# Design review: a nanobody against CutA

The target surface under review belongs to the cation tolerance protein CutA from the Microgenomates group. It takes in two strands, the aromatic and proline-containing loop between them, a nearby lysine, and the end of a helix with the loop that follows.

Target sequence: MKTYPLTLTYITCKDESEAMRIGTELLRRRLCGCINIIPAMTSVYFWPPESDAIEEAHETVLIAKTIPERYPELEQTVLKIHSYDTPCVMAIPVSQVADKYYRWLMKEMEGSHETAG

Starting nanobody: QVQLVESGGGLVQAGGSLRLSCAASGRTSSIHVMGWFRQAPGKERDIVAAIRLSDDRTYYADSVKGRFTISRDNAKNTVYLQMNSLKPEDTAVYYCNALDRGHPAAWSKGSWGQGTQVTVSS

Co-folded model of the target and the binder:
Amino acid sequence: MKTYPLTLTYITCKDESEAMRIGTELLRRRLCGCINIIPAMTSVYFWPPESDAIEEAHETVLIAKTIPERYPELEQTVLKIHSYDTPCVMAIPVSQVADKYYRWLMKEMEGSHETAG
Amino acid sequence: QVQLVESGGGLVQAGGSLRLSCAASGRTSSIHVMGWFRQAPGKERDIVAAIRLSDDRTYYADSVKGRFTISRDNAKNTVYLQMNSLKPEDTAVYYCNALDRGHPAAWSKGSWGQGTQVTVSS
Repeated sequence: MKTYPLTLTYITCKDESEAMRIGTELLRRRLCGCINIIPAMTSVYFWPPESDAIEEAHETVLIAKTIPERYPELEQTVLKIHSYDTPCVMAIPVSQVADKYYRWLMKEMEGSHETAG
Repeated sequence: QVQLVESGGGLVQAGGSLRLSCAASGRTSSIHVMGWFRQAPGKERDIVAAIRLSDDRTYYADSVKGRFTISRDNAKNTVYLQMNSLKPEDTAVYYCNALDRGHPAAWSKGSWGQGTQVTVSS
């Protein structure tokens, strides 16, 4: 019985431009092997603080596909470059993944330049 | 980005009044909410008041309700905090910040300025 340690990193961003900026930085650092950007997401919350009035906002979701070992540095990087003071950044463990997809992702995070150029 | 500059702080006797100003410049068209925060020595920065720019709906922390009033000048991209009946416990550095689109906990990281000191003597 084989399990693959894969983590989806769920990140909310103010817009697509921010999601692309953060996502491509994570890719360049090999902190993830792939990103998905979901451009239309509705956040629902109470505002003003301590009230029961429902408000909505439109945001963008960035998902970065990584492994548990890389998540701490990934999180620190997002916190540093994100426009929000308190951004949503969380790890979602993946219980199962197709073997060929997992192996491709791992290869992308190794970076070809580290095996000689 | 958005730059926010606080002014209007000072030393005042208990029971007195001050008016703080927060001038916004840069990419101001996306600002949704502006807010005032304060930080006393050794404490965390706490929200004091906020105003939604689309309809002027306001929020006040319980500790300042009835004494402080947040307002704005549409023409100048400026938000004010009128502080009346000041108490020694209002002593703090006061900061303003802006919330553009998105989650209400998403106050701008890059817009925290140096703040303006308010000192209330007994």

Every structure and verdict here comes from prediction, not measurement. Residues are numbered sequentially along each chain, without an antibody numbering scheme.

## 1. p.Gly102Ala and p.Ala105Leu

The mutant with p.Gly102Ala and p.Ala105Leu in CDR3 is predicted to bind better than the starting design, which cannot be placed reliably on the target. Ala102 makes a backbone hydrogen bond to target Tyr45 and rests against target Trp47 and Glu55. Leu105 pairs backbones with target Asp85 and Thr86 and leans on the latter. A stiffer loop and added nonpolar surface may both help, though neither edit is isolated. This becomes the current lead.

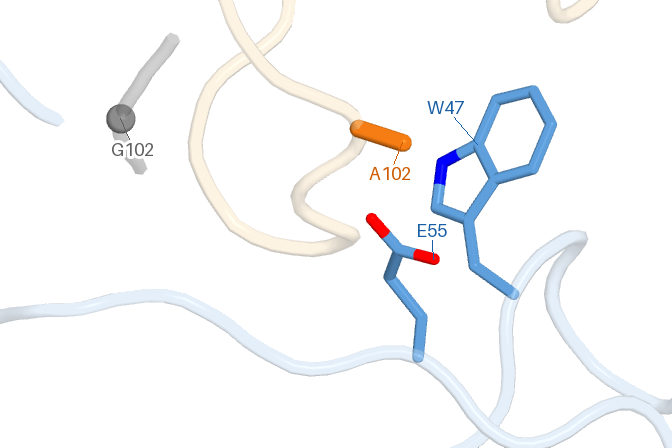
The p.Gly102Ala edit near target Trp47 and Glu55, with the old binder laid onto the new pose (old side chain gray, new orange, target residues blue). These views use one predicted model apiece and draw its polar contacts as dashes; the text counts only contacts that most of the models share.

## 2. p.Arg101Lys and p.Leu105Gln

With p.Arg101Lys and p.Leu105Gln in CDR3, predicted affinity holds about level. Lys101 keeps arginine's hydrogen bond to the target His58 backbone. Gln105 preserves the backbone pairing, lies against target Tyr84 and Thr86, and adds a hydrogen bond to the Thr86 backbone. Binder Arg52 and Arg57 also gain polar contacts, without net benefit. Neither edit is kept.

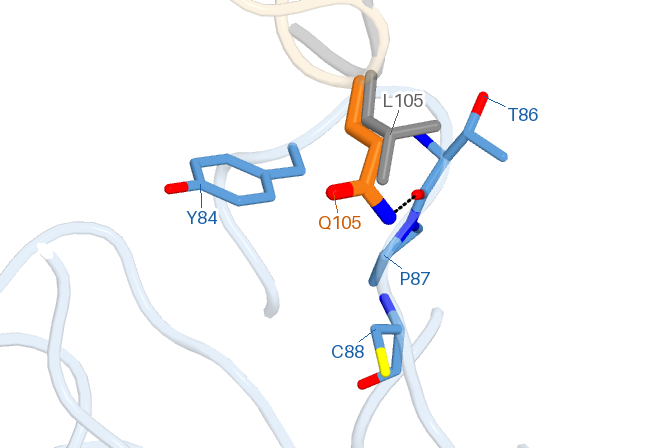
The p.Leu105Gln edit with target Tyr84, Thr86, Pro87 and Cys88.

## 3. p.Lys109Gln

The modelled interaction benefits from p.Lys109Gln. The original CDR3 lysine lies against target Lys14 and Tyr84, bringing two positive charges together. Glutamine keeps both contacts and hydrogen-bonds to target Ser83. Relief of charge repulsion is a likely reason for the gain, and the edit is carried forward.

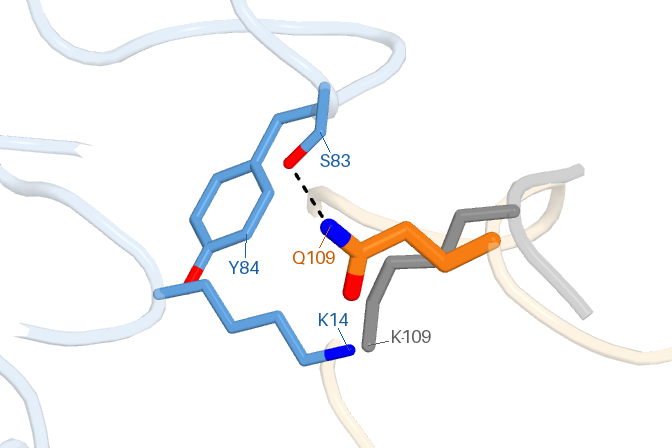
The p.Lys109Gln edit with target Lys14, Ser83 and Tyr84.

## 4. p.Leu99Ala and p.Ser108Ala

In prediction, the CDR3 mutant with p.Leu99Ala and p.Ser108Ala looks like a better binder than the current lead. Position 99 has no stable target contact in either form. Ser108 hydrogen-bonds to target Asp85, whereas Ala108 only grazes target Ser83. Binder Gln109 also loses its Ser83 hydrogen bond and Tyr84 contact. These losses do not explain the improvement. Both edits are kept.

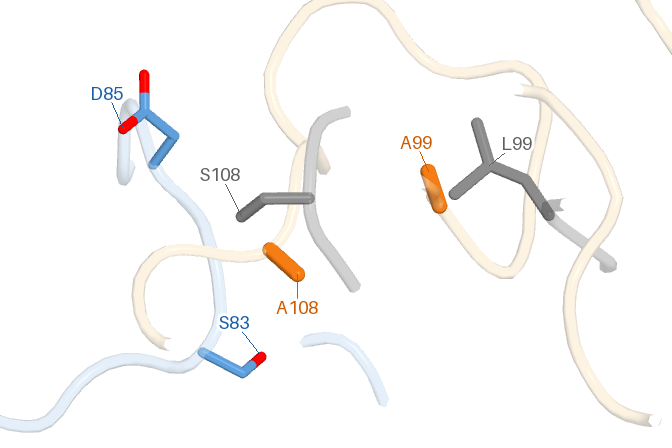
The p.Ser108Ala and p.Leu99Ala edits with target Ser83 and Asp85.

## 5. p.His32Lys and p.Tyr59Gly

When p.His32Lys enters CDR1 and p.Tyr59Gly enters CDR2, computed affinity rises. Neither residue at 32 engages the target steadily. Tyr59 lies against target Pro48 and Pro49, which glycine hardly reaches. However, binder Ile47 and Ala50 now meet Pro49, and binder Asp62 meets target Glu50. Removing the ring may let this target loop settle closer, although Lys32 could contribute. Both edits join the current lead.

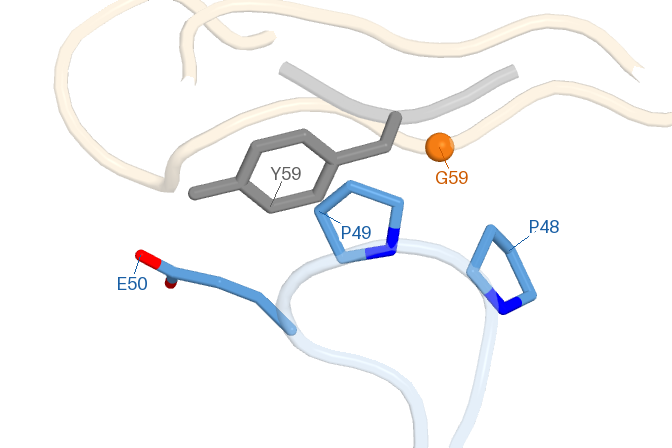
The p.Tyr59Gly edit with target Pro48, Pro49 and Glu50.

## 6. p.Trp107Leu and p.Gln109Met

The predicted interaction suffers badly with p.Trp107Leu and p.Gln109Met. In the current lead, these CDR3 positions pair backbones with target Asp85 and Ser83 respectively, and Gln109 hydrogen-bonds to the backbone of target Leu79 and His82. The mutant has no dependable placement. Methionine lacks glutamine's amide, which may matter, as may the lost tryptophan ring. Both edits are dropped.

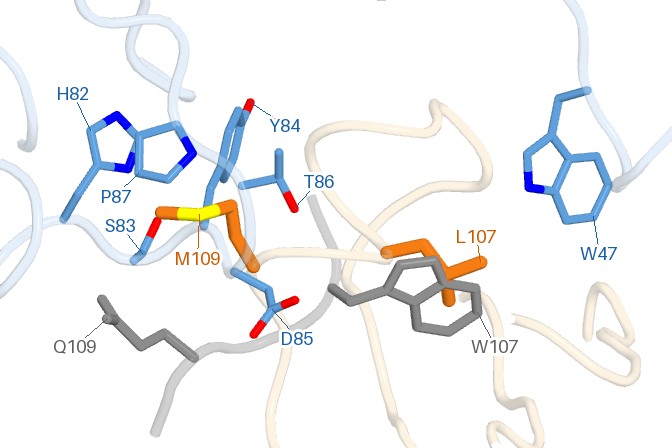
The p.Gln109Met and p.Trp107Leu edits laid onto the earlier pose, near target Trp47 and His82 through Pro87.

## 7. p.Pro104Asp and p.Trp107Phe

The p.Pro104Asp and p.Trp107Phe mutant is expected to bind far worse than the current lead. Beforehand, Pro104 rests on target Tyr45 and Trp107 pairs with the target Asp85 backbone. Afterwards, the binding mode is uncertain. Putting a flexible, charged residue against an aromatic ring is one plausible cost. The pair is not kept.

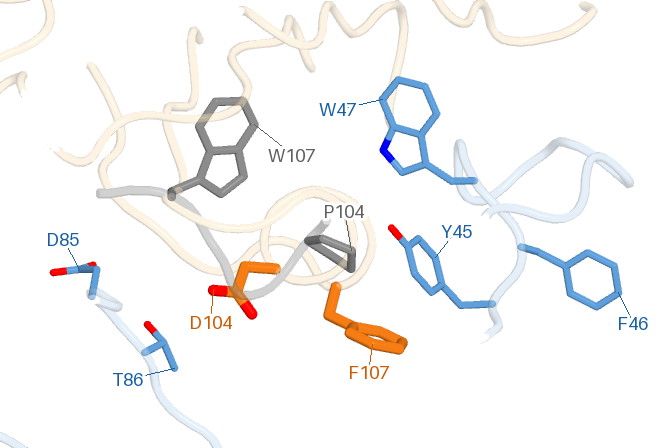
The p.Pro104Asp and p.Trp107Phe edits with target Tyr45, Trp47 and Asp85.

## 8. p.Arg57Trp and p.Asp100Glu

With p.Arg57Trp in CDR2 and p.Asp100Glu in CDR3, predicted affinity falls sharply. The original residues form salt bridges, Arg57 to target Glu55 and Asp100 to target Lys14, while the mutant yields no convincing complex. Tryptophan cannot make the first bridge, and the longer glutamate may misalign the second. The current lead stands.

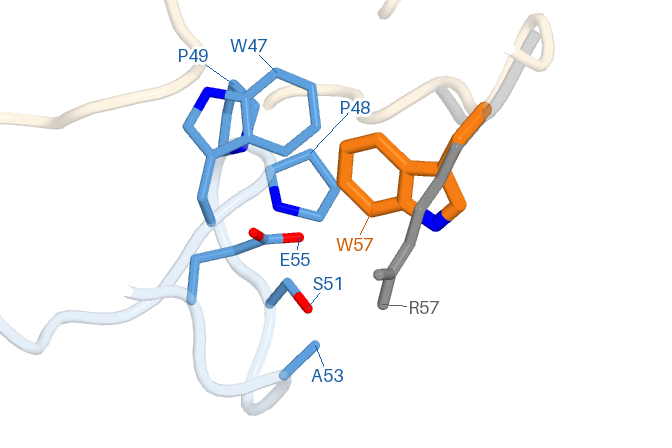
The p.Arg57Trp edit laid onto the earlier pose, near target Trp47, Ala53 and Glu55.

## 9. p.Arg101Asp and p.Gln109Trp

The computed interaction deteriorates greatly under p.Arg101Asp and p.Gln109Trp. Arg101 normally lies along target Lys14 and hydrogen-bonds to the backbone there and at target His58. Aspartate's side chain cannot donate such bonds, and tryptophan may be too bulky for Gln109's place by the target helix end. No reliable pose emerges, and both edits are discarded.

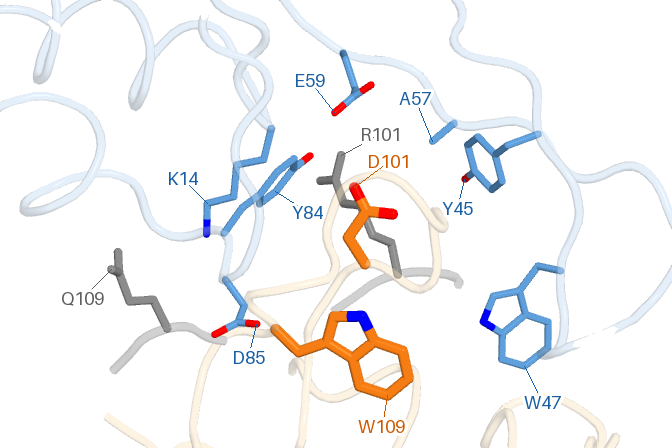
The p.Gln109Trp and p.Arg101Asp edits laid onto the earlier pose, near target Lys14, Glu59 and Tyr84.

## 10. p.Arg101Asp and p.Ala102Lys

Combining p.Arg101Asp with p.Ala102Lys gives a much poorer predicted binder than the current lead, with no settled orientation. Arginine's hydrogen-bond donors are again removed, and a long, charged chain replaces the methyl group against target Trp47. Asp101 is common to two failures, but is never tested alone. Neither edit advances.

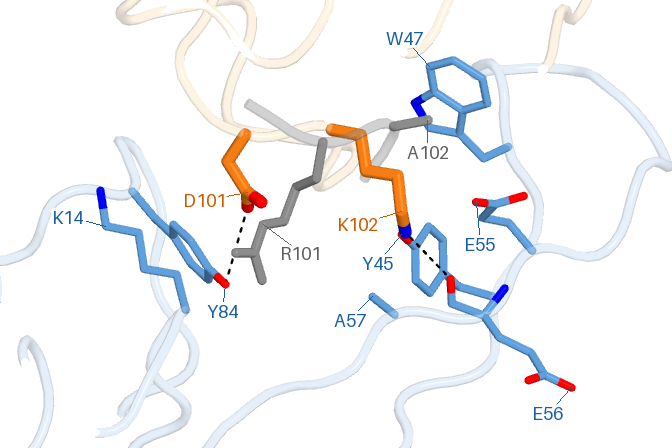
The p.Ala102Lys and p.Arg101Asp edits with target Lys14, Tyr45, Trp47 and Glu55.

## 11. p.Ala106Thr

When p.Ala106Thr goes into CDR3, modelled affinity drops steeply. Threonine touches target Tyr84 as alanine does, but binder His103 loses its hydrogen bond to target Glu59, while binder Arg57 gains contact with target Trp47. The branched side chain may nudge the loop out of position. Alanine stays.

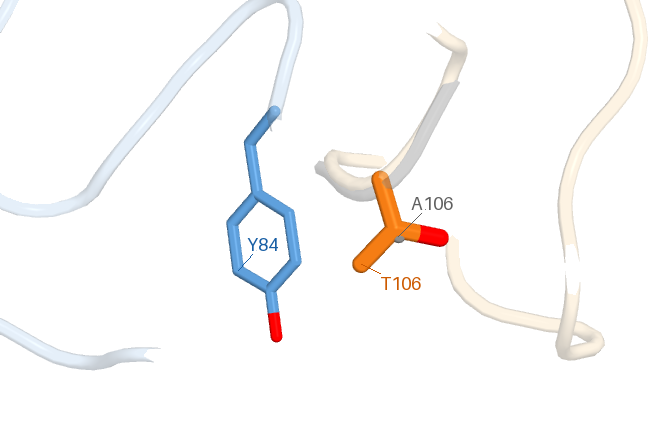
The p.Ala106Thr edit beside target Tyr84.

## 12. p.Pro104Leu

The predicted interaction suffers severely from p.Pro104Leu. Proline sits against target Tyr45, whereas the leucine mutant cannot be positioned with confidence. Because leucine is also nonpolar, this single edit suggests that proline's compact shape or backbone restraint is what counts. Proline is retained.

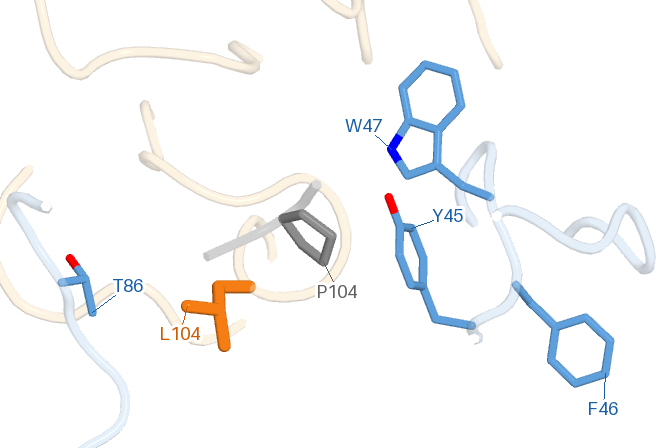
The p.Pro104Leu edit with target Tyr45, Phe46, Trp47 and Thr86.

## 13. p.Val33Leu and p.Ala50Asp

The mutant with p.Val33Leu in CDR1 and p.Ala50Asp in CDR2 is computed to be a far worse binder. In the current lead, Val33 touches target Trp47 and Ala50 touches target Pro49, but the mutant lacks a trustworthy pose. Extra bulk or a buried charge could each disturb this nonpolar patch. Both edits are rejected.

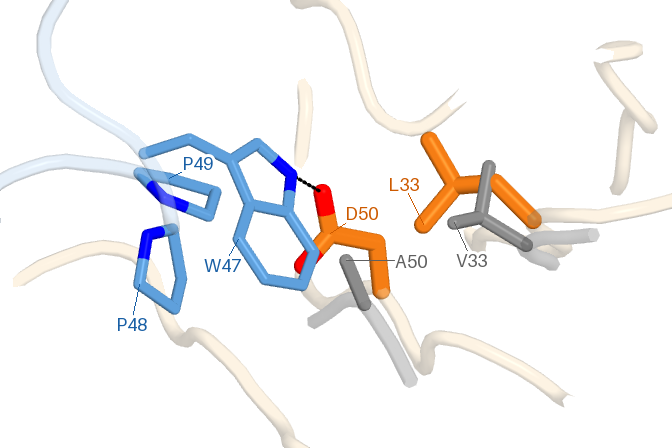
The p.Ala50Asp and p.Val33Leu edits with target Trp47, Pro48 and Pro49.

## 14. p.His103Trp

Putting p.His103Trp into CDR3 greatly lowers expected affinity. Histidine both contacts target Tyr45 and hydrogen-bonds to target Glu59. With tryptophan, no clear binding mode appears, perhaps because the larger ring cannot fill both roles in that space. Histidine remains.

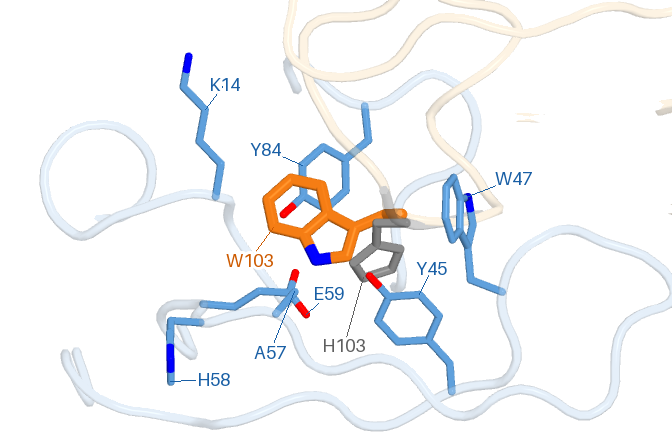
The p.His103Trp edit with target Tyr45, Trp47, Glu59 and Tyr84.

## 15. p.Gly59Lys

The modelled interaction is much weaker with p.Gly59Lys. Glycine skims target Pro48 and Pro49, and lysine skims only Pro48. Binder Ile47 and Ala50 come away from Pro49, and new contacts, including a salt bridge from binder Arg57 to target Asp52, do not compensate. Like tyrosine, lysine seems to hold this target loop away. Glycine is kept.

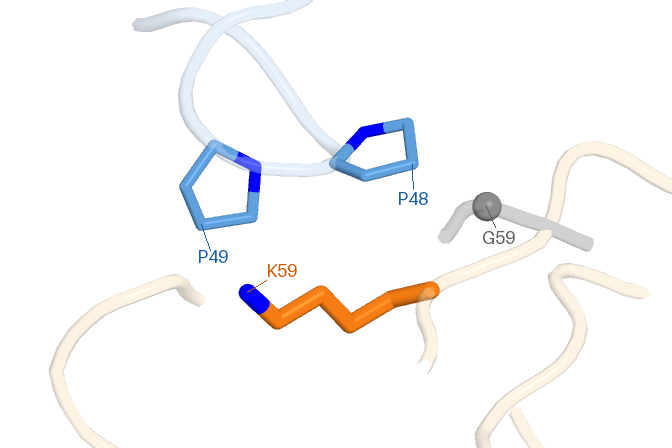
The p.Gly59Lys edit with target Pro48 and Pro49.

## 16. p.Arg52Ala and p.Asp100Leu

The p.Arg52Ala and p.Asp100Leu mutant is predicted to fall far short of the current lead. In CDR2, Ala52 still touches target Trp47 but loses arginine's salt bridge to target Glu55. Leu100 gives up the bridge to target Lys14 and finds no lasting partner. Those losses probably outweigh a new bridge from binder Arg101 to target Glu59. Neither edit is adopted.

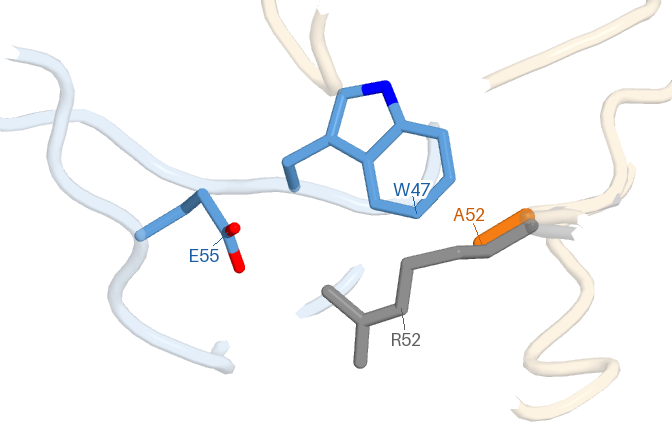
The p.Arg52Ala edit with target Trp47 and Glu55.

## 17. p.Ala50Gly and p.Leu105Val

With p.Ala50Gly and p.Leu105Val, computed affinity plunges and the pose becomes unreliable. Glycine removes the methyl group that meets target Pro49. Valine shortens the side chain on target Thr86 and branches next to the paired backbones. Either could be responsible, and both are set aside.

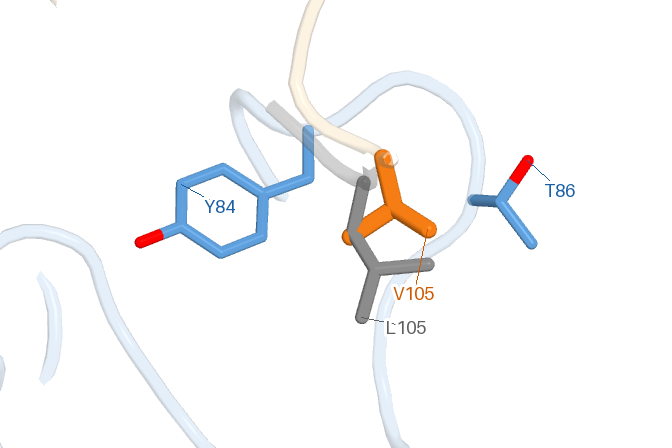
The p.Leu105Val edit with target Tyr84 and Thr86.

## 18. p.Leu105Ala and p.Trp107Phe

The predicted interaction suffers heavily with p.Leu105Ala and p.Trp107Phe. Ala105 still touches target Thr86 but loses the backbone pairing, while Phe107 keeps its pairing with target Asp85. Binder His103 also loses its bond to target Glu59. The smaller side chains may support CDR3 less well, though their effects cannot be separated. The current lead is unchanged.

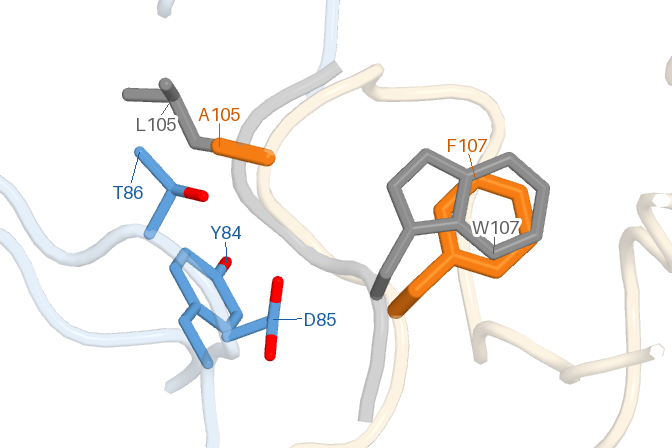
The p.Leu105Ala and p.Trp107Phe edits with target Tyr84, Asp85 and Thr86.

## The best design and what the target favors

Mutant 5 is the best design overall, with a confidently modelled interface and far better predicted binding than the start. It carries p.His32Lys, p.Tyr59Gly, p.Leu99Ala, p.Gly102Ala, p.Ala105Leu, p.Ser108Ala and p.Lys109Gln.

Final sequence: QVQLVESGGGLVQAGGSLRLSCAASGRTSSIKVMGWFRQAPGKERDIVAAIRLSDDRTGYADSVKGRFTISRDNAKNTVYLQMNSLKPEDTAVYYCNAADRAHPLAWAQGSWGQGTQVTVSS

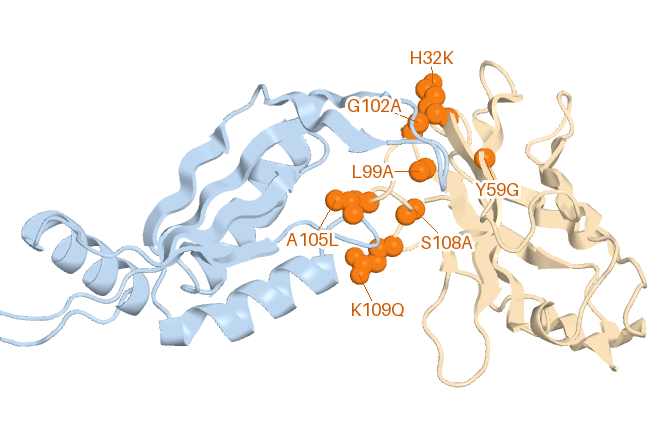
The whole final complex, with the target pale blue, the binder pale orange and side chains that differ from the start as orange spheres.

The predictions favor a CDR3 that pairs backbones with target Ser83, Asp85 and Thr86, through binder Gln109, Trp107 and Leu105. Position 109 does better with a neutral amide than with lysine, and 105 accepts glutamine, at least alongside Lys101. Against the target's aromatic rings, single edits support keeping binder His103, Pro104 and Ala106, while the case for Val33 and Ala102 rests on paired edits.

They also favor glycine at binder position 59, which appears to leave room for Ile47 and Ala50 to reach target Pro49. The preferred polar contacts join binder Arg52 and Arg57 to target Glu55, binder Asp100 to target Lys14, and a long, basic side chain at 101 to the target backbone. Changes to avoid are extra bulk at 59, 103 or 106 and replacement of Pro104. On paired evidence, the same goes for shrinking Trp107, placing an acid at 50 or 101, and removing the salt bridges.